The target is a LysM domain-containing protein from Sordariomycetes.

Target sequence: MQFCILLGASFAAIATASLPPINIGYYAMPQRVNHIVAWSPFTPTTTQELGDVCWEQGPVSGTPTWSIIRAASTYAYAPICRNPFSITDIDTNTTYQDLELACVDDNINWNAWPEVTAVVDRATNKAVETCVPVPPLEDGSSWQAFCGSPLQSMLRYEWACKSV

Starting binder sequence: DELIEEFKKIMLGLWDLQVKYLRKGKNGKLSKKDRKKFYELYDQYKEVVKNSDYAEEMRNFFKDAGFQKLLEIIKEFD

Structure prediction before any mutation:
Amino acid sequence: MQFCILLGASFAAIATASLPPINIGYYAMPQRVNHIVAWSPFTPTTTQELGDVCWEQGPVSGTPTWSIIRAASTYAYAPICRNPFSITDIDTNTTYQDLELACVDDNINWNAWPEVTAVVDRATNKAVETCVPVPPLEDGSSWQAFCGSPLQSMLRYEWACKSV
Amino acid sequence: DELIEEFKKIMLGLWDLQVKYLRKGKNGKLSKKDRKKFYELYDQYKEVVKNSDYAEEMRNFFKDAGFQKLLEIIKEFD
């Protein structure tokens, strides 16, 4: 009944910090359509705030802070689901590595629309966030906004993920 | 500029239709109602471009966003 129990408690004190909210959407550029992107931790509540995601910048001015989960620019895509990505929480400047999306059907084709259910930590194979479709806007408008200066790009917000 | 704001609304409307088309999968077609809506937005787009000091930029955006390609697809199904 012993000293080993206290050592076990010490190992249990290894931090299991919750991930920040992760938001998932589509980004249309003038020369490409439907990059699949993630950003954290800002969770928009209006289409105006969604437009502000495009102005959220990383350590370098003018550089978007989102991660690309799937680039449309090559058309020889990795799948949306189970594709490795990382994400940076821009409030803390902390990067979370080795993530992937789980979907209802992980083998969805590039020309189909996935249903995202979770963010999975690839090192542990455990869901670390659950994802739901973003709630509809009360006025019936789509979760879409123009990004940046006029005539440059558009952003669509699809899934909201939160730590389990 | 009111024409820029109108252009933005039209482009977001077209993107909704493009997303609907993409969601139907490999062999899907937009419904007749949605194709009619596309042509309505396209006509509005043409009027905005006609009257705008940014006509070339607007035409480039329409093409680069894939709406010219979607127009071509829709015309094949008429």

Nothing here is measured at the bench: every structure and every outcome is a computer prediction.

Would ordering L12F give me a better binder than the starting design? Yes, the prediction is a better binder. In the binder's first helix, Leu12 lies against the target's Gln144, Ala145, Phe146 and Met154, with a backbone hydrogen bond to Gln144. Phenylalanine keeps all of these, and its broad ring probably covers this largely nonpolar patch more fully. L12F is carried forward.

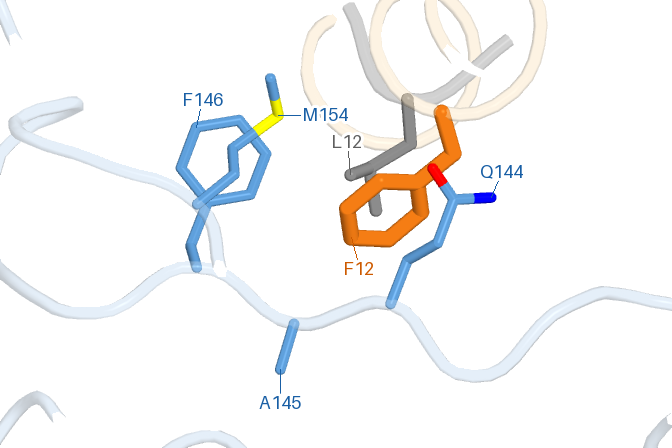
L12F beside target Gln144, Ala145, Phe146 and Met154, with the old side chain gray, the new one orange and target residues blue. These views use one predicted model apiece and draw its polar contacts as dashes; a bond that most other predictions lack is treated as absent in the text.

If the binder carried R23N, would its binding get stronger? No, it is predicted to weaken sharply. Arg23, in the first helix, forms a salt bridge with the target's Glu158. With the short, neutral asparagine, no reliable complex emerges, which suggests that reach or charge matters here.

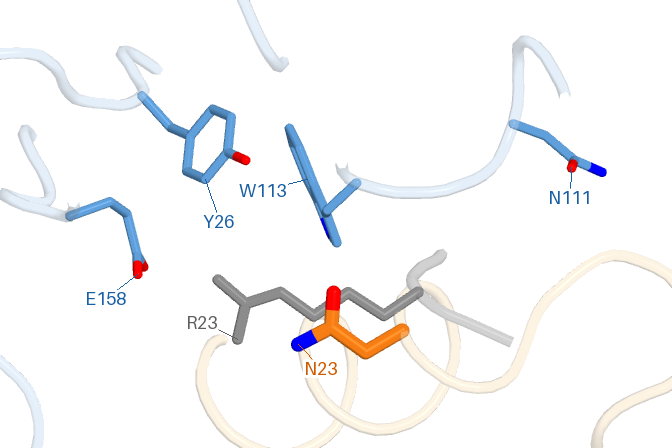
R23N with target Tyr26, Trp113 and Glu158.

Which binds more strongly, F12H or the best design so far? The best design so far, by a wide predicted margin. Histidine retains a ring, but the binder cannot be placed with confidence. A smaller, more polar ring likely suits the target's Phe146 and Met154 poorly.

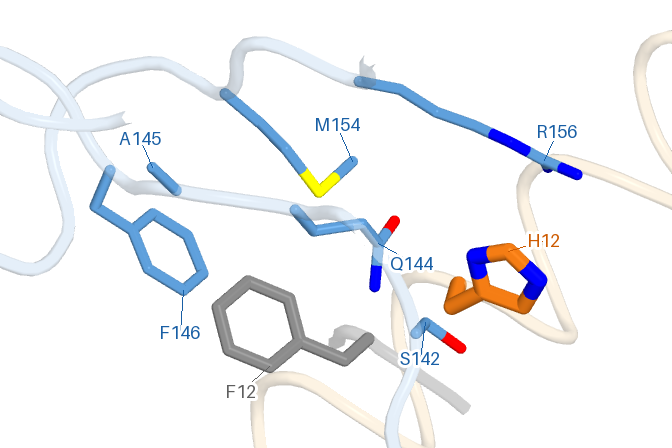
F12H with target Gln144, Phe146 and Met154.

Does F7M make this a weaker binder? Not weaker, just equivalent in the prediction. Phe7, in the first helix, rests on the target's Leu151, whereas methionine only grazes it. That contact appears to have room for change.

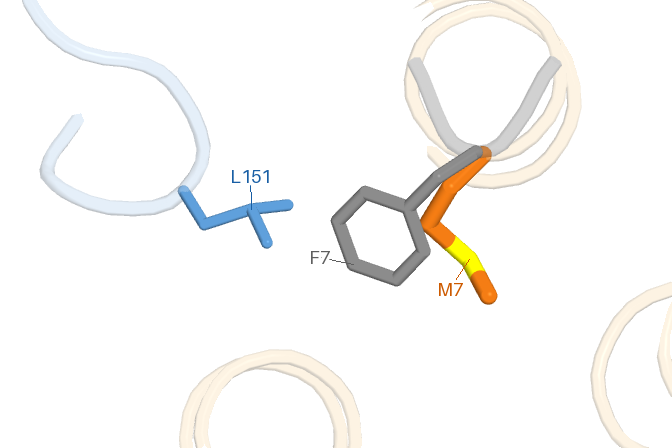
F7M with target Leu151.

Would ordering F12S give me a better binder? No, a far worse one is expected. Serine removes the ring lying against the target's Phe146 and Met154, and the binding arrangement becomes uncertain. Taken with leucine, phenylalanine and histidine, this points to a need for hydrophobic bulk at position 12.

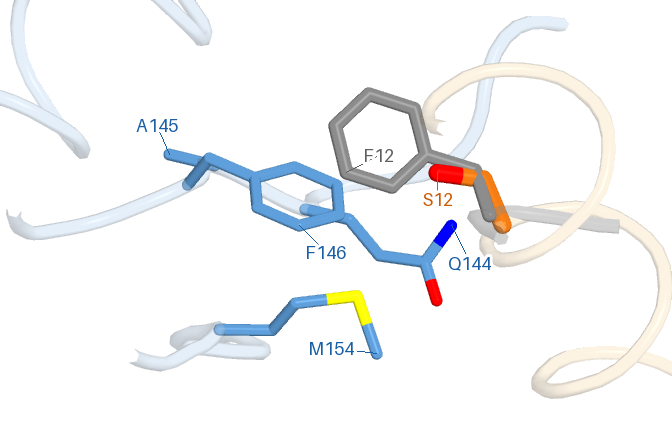
F12S with target Gln144, Ala145, Phe146 and Met154.

If the binder carried V19Q, would it hold the target more tightly? No, modelled binding weakens greatly. Val19, in the first helix, nestles against the target's Tyr26 and Arg156. Glutamine yields no dependable complex, perhaps because a longer, polar side chain fits badly in that space.

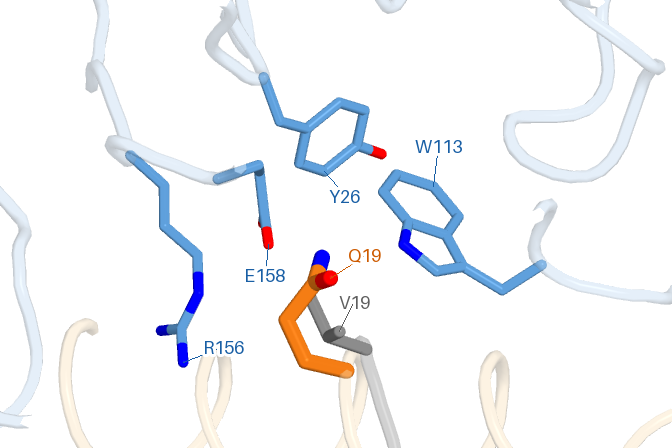
V19Q with target Tyr26, Trp113 and Arg156.

How does Y21W rank against the best design so far? The variant is predicted to bind less strongly. Neither tyrosine nor tryptophan at this first-helix position touches the target consistently, so the contacts leave the decline unexplained.

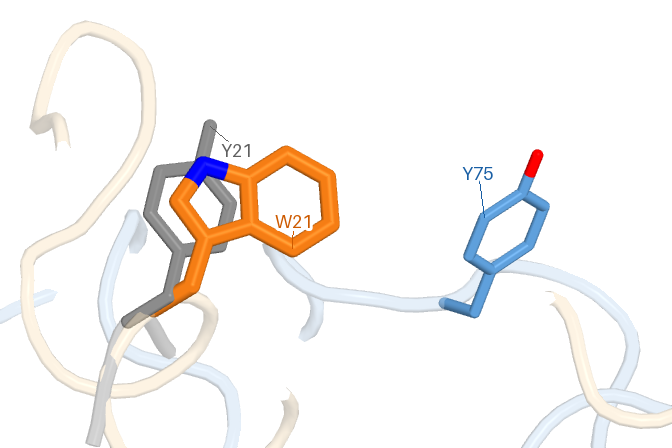
Y21W with target Tyr75.

Might Y21L make this a weaker binder? Yes, the prediction is a weaker binder. Leucine makes no lasting target contact either. Elsewhere, the binder's Val19 and Phe61 gain contacts, while its Arg23 nears the target's similarly charged Arg156. Since both larger and smaller replacements fare worse, Tyr21 may help support the binder's own fold.

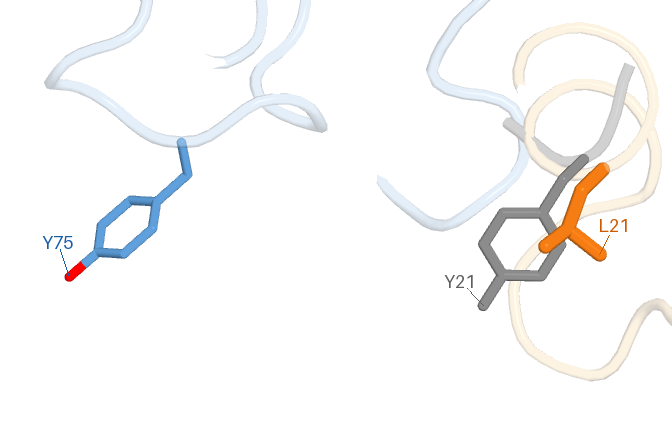
Y21L with target Tyr75.

Would ordering K26V give me a better binder? No, the two are computed to be equivalent. The binder's Lys26 sits in a loop without a stable target contact. Valine touches the target's Asn111, but an added contact need not bring an advantage, and the mutation is set aside.

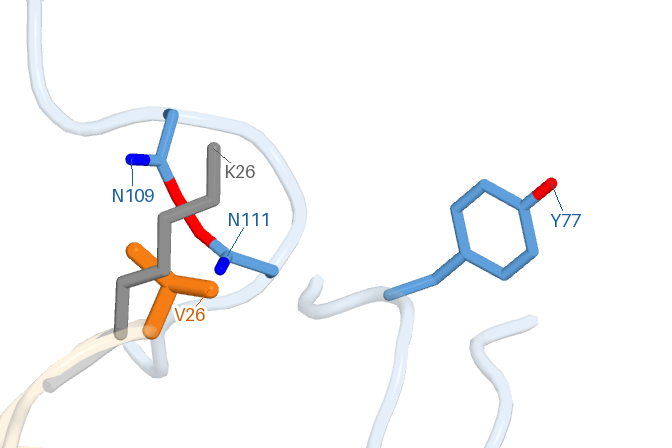
K26V with target Tyr77, Asn109 and Asn111.

If the binder carried D16L, would binding strengthen? No, a steep drop is predicted. Asp16, in the first helix, hydrogen-bonds to the target's Ser142 and Gln144 and forms a salt bridge with Arg156. Leucine's side chain can do neither job, which plausibly explains why no convincing complex forms.

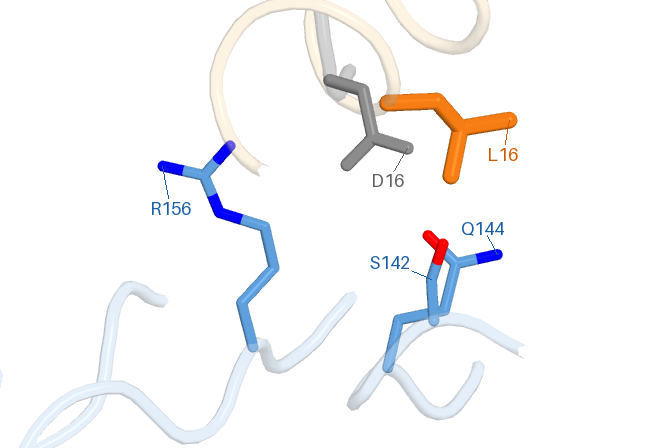
D16L with target Ser142, Gln144 and Arg156.

Which binds more strongly, L71Y or the best design so far? Neither; their predictions look alike. Position 71, in the binder's fourth helix, stays clear of the target with either residue. The binder's Val19 and Lys26 pick up contacts with target Trp113 and Trp110, respectively, without evident benefit.

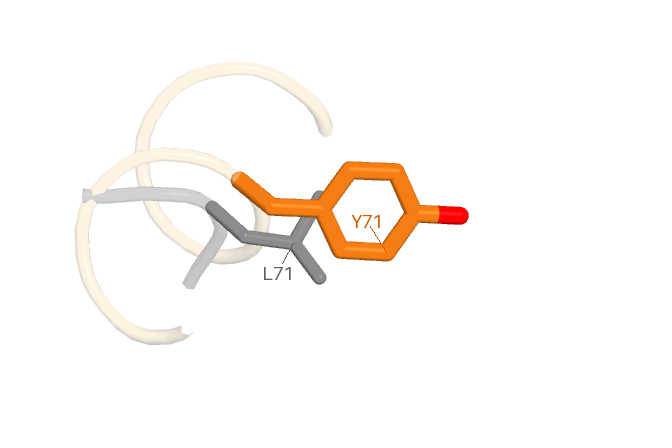
L71Y, with no target residue near enough to draw.

Does F67H make this a weaker binder? Yes, much weaker in the prediction. Phe67, also in the fourth helix, only brushes the target's Met154, yet histidine leaves the binder's placement in doubt. So light a contact hardly explains this; the hydrophobic ring may also brace the binder's helices.

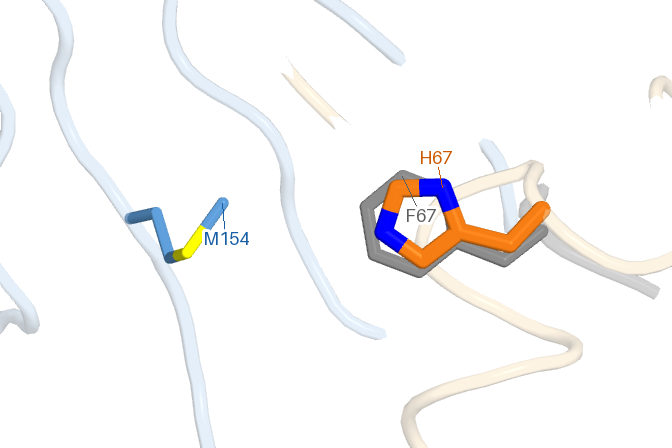
F67H with target Met154.

Would ordering L14M give me a better binder? No, an equivalent one is expected. Although position 14 is in the first helix, neither residue engages the target steadily, and exchanging similar hydrophobic side chains seems to be tolerated.

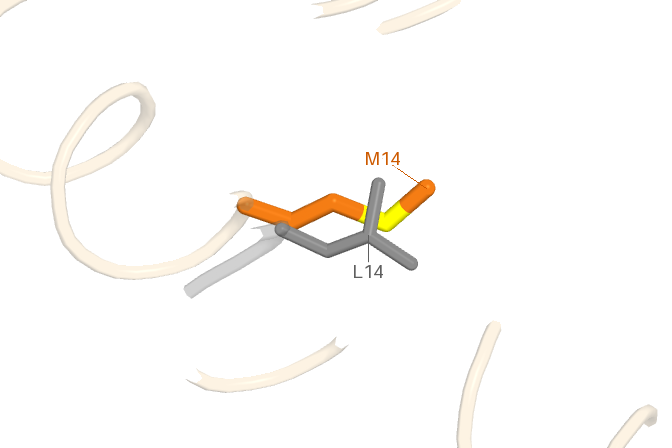
L14M, with no target residue close enough to show.

If the binder carried L22Q, would its binding get stronger? Yes, it is predicted to strengthen. Leu22, in the first helix, leans on the target's Trp113. Glutamine keeps that contact, adds Ala112 and hydrogen-bonds to Trp113, including its backbone. An amide probably suits the polar groups exposed on this target loop. Although the binder's Trp15 loses a hydrogen bond to target Asn34, L22Q is carried forward.

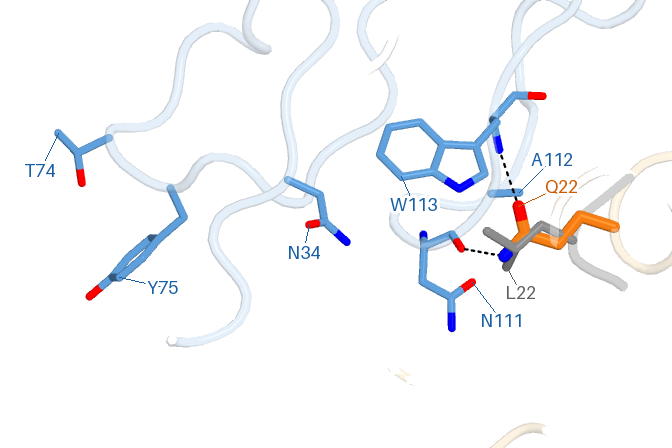
L22Q with target Asn111, Ala112 and Trp113.

How does K8Q rank against the best design so far? The variant appears stronger in the prediction. Lys8, in the first helix, lies against the target's Phe146 and Pro150. Glutamine stays on Phe146 and hydrogen-bonds to the backbone of Pro150. That bond may outweigh the contacts lost elsewhere, from binder Phe12 to target Met154 and from binder Glu57 to target Leu151. K8Q is carried forward.

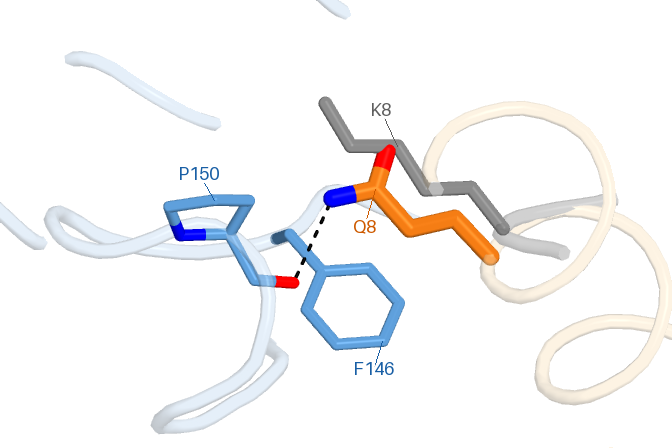
K8Q with target Phe146 and Pro150.

Might R23K make this a weaker binder? Yes, predicted binding is far weaker. The binder's Arg23 now hydrogen-bonds to the target's Tyr26, touches Glu115 and pairs with Glu158. Lysine keeps the salt bridge but trades the other two contacts for one with Trp113. The binder's Gln18 and Gln22 also lose hydrogen bonds to Trp113. Given the asparagine result too, this site seems to need arginine's long, branched hydrogen-bonding side chain, beyond charge alone.

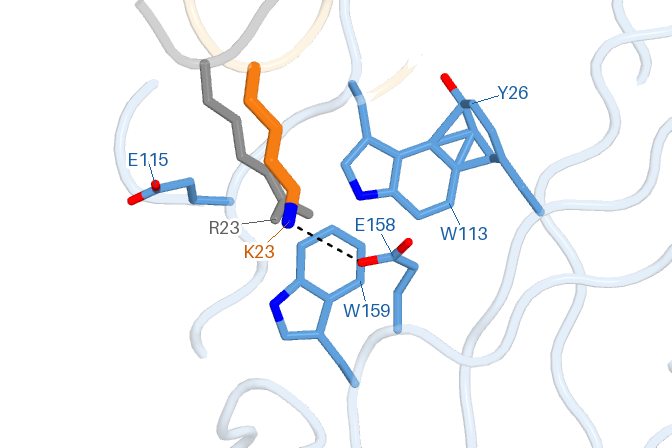
R23K with target Tyr26, Trp113, Glu115 and Glu158.

The best design overall carries K8Q+L12F+L22Q. It has a confidently modelled interface and is predicted to bind far better than the starting design.

Final binder sequence: DELIEEFQKIMFGLWDLQVKYQRKGKNGKLSKKDRKKFYELYDQYKEVVKNSDYAEEMRNFFKDAGFQKLLEIIKEFD

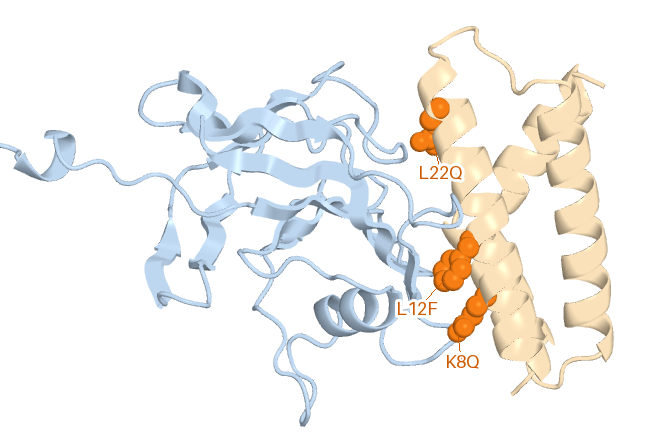
The whole final complex, with the target pale blue, the binder pale orange and the side chains changed by K8Q+L12F+L22Q as orange spheres.

Against this target, the predictions favor a binder whose first helix combines hydrophobic packing with well-placed polar groups. Position 12 does best with phenylalanine against the target's Gln144, Ala145 and Phe146, and position 19 with compact valine against its Trp113 and Arg156. The binder's Met11, Trp15, Met58 and Phe61 add nonpolar contacts, though none is tested by mutation.

For the polar contacts, the predictions favor Asp16 facing the target's Ser142, Gln144 and Arg156, and Arg23 facing its Tyr26 and Glu158. Glutamines at binder positions 8 and 22 reach the target's backbone at Pro150 and Trp113. The binder's Tyr21 and Phe67 are worth keeping despite little direct contact, while positions 7, 14, 26 and 71 tolerate the replacements tried without gaining from them.

The changes to avoid, by these predictions, are polar replacements at binder positions 12, 19 and 67, a hydrophobic residue in place of Asp16, and shortening Arg23, even when its charge is preserved.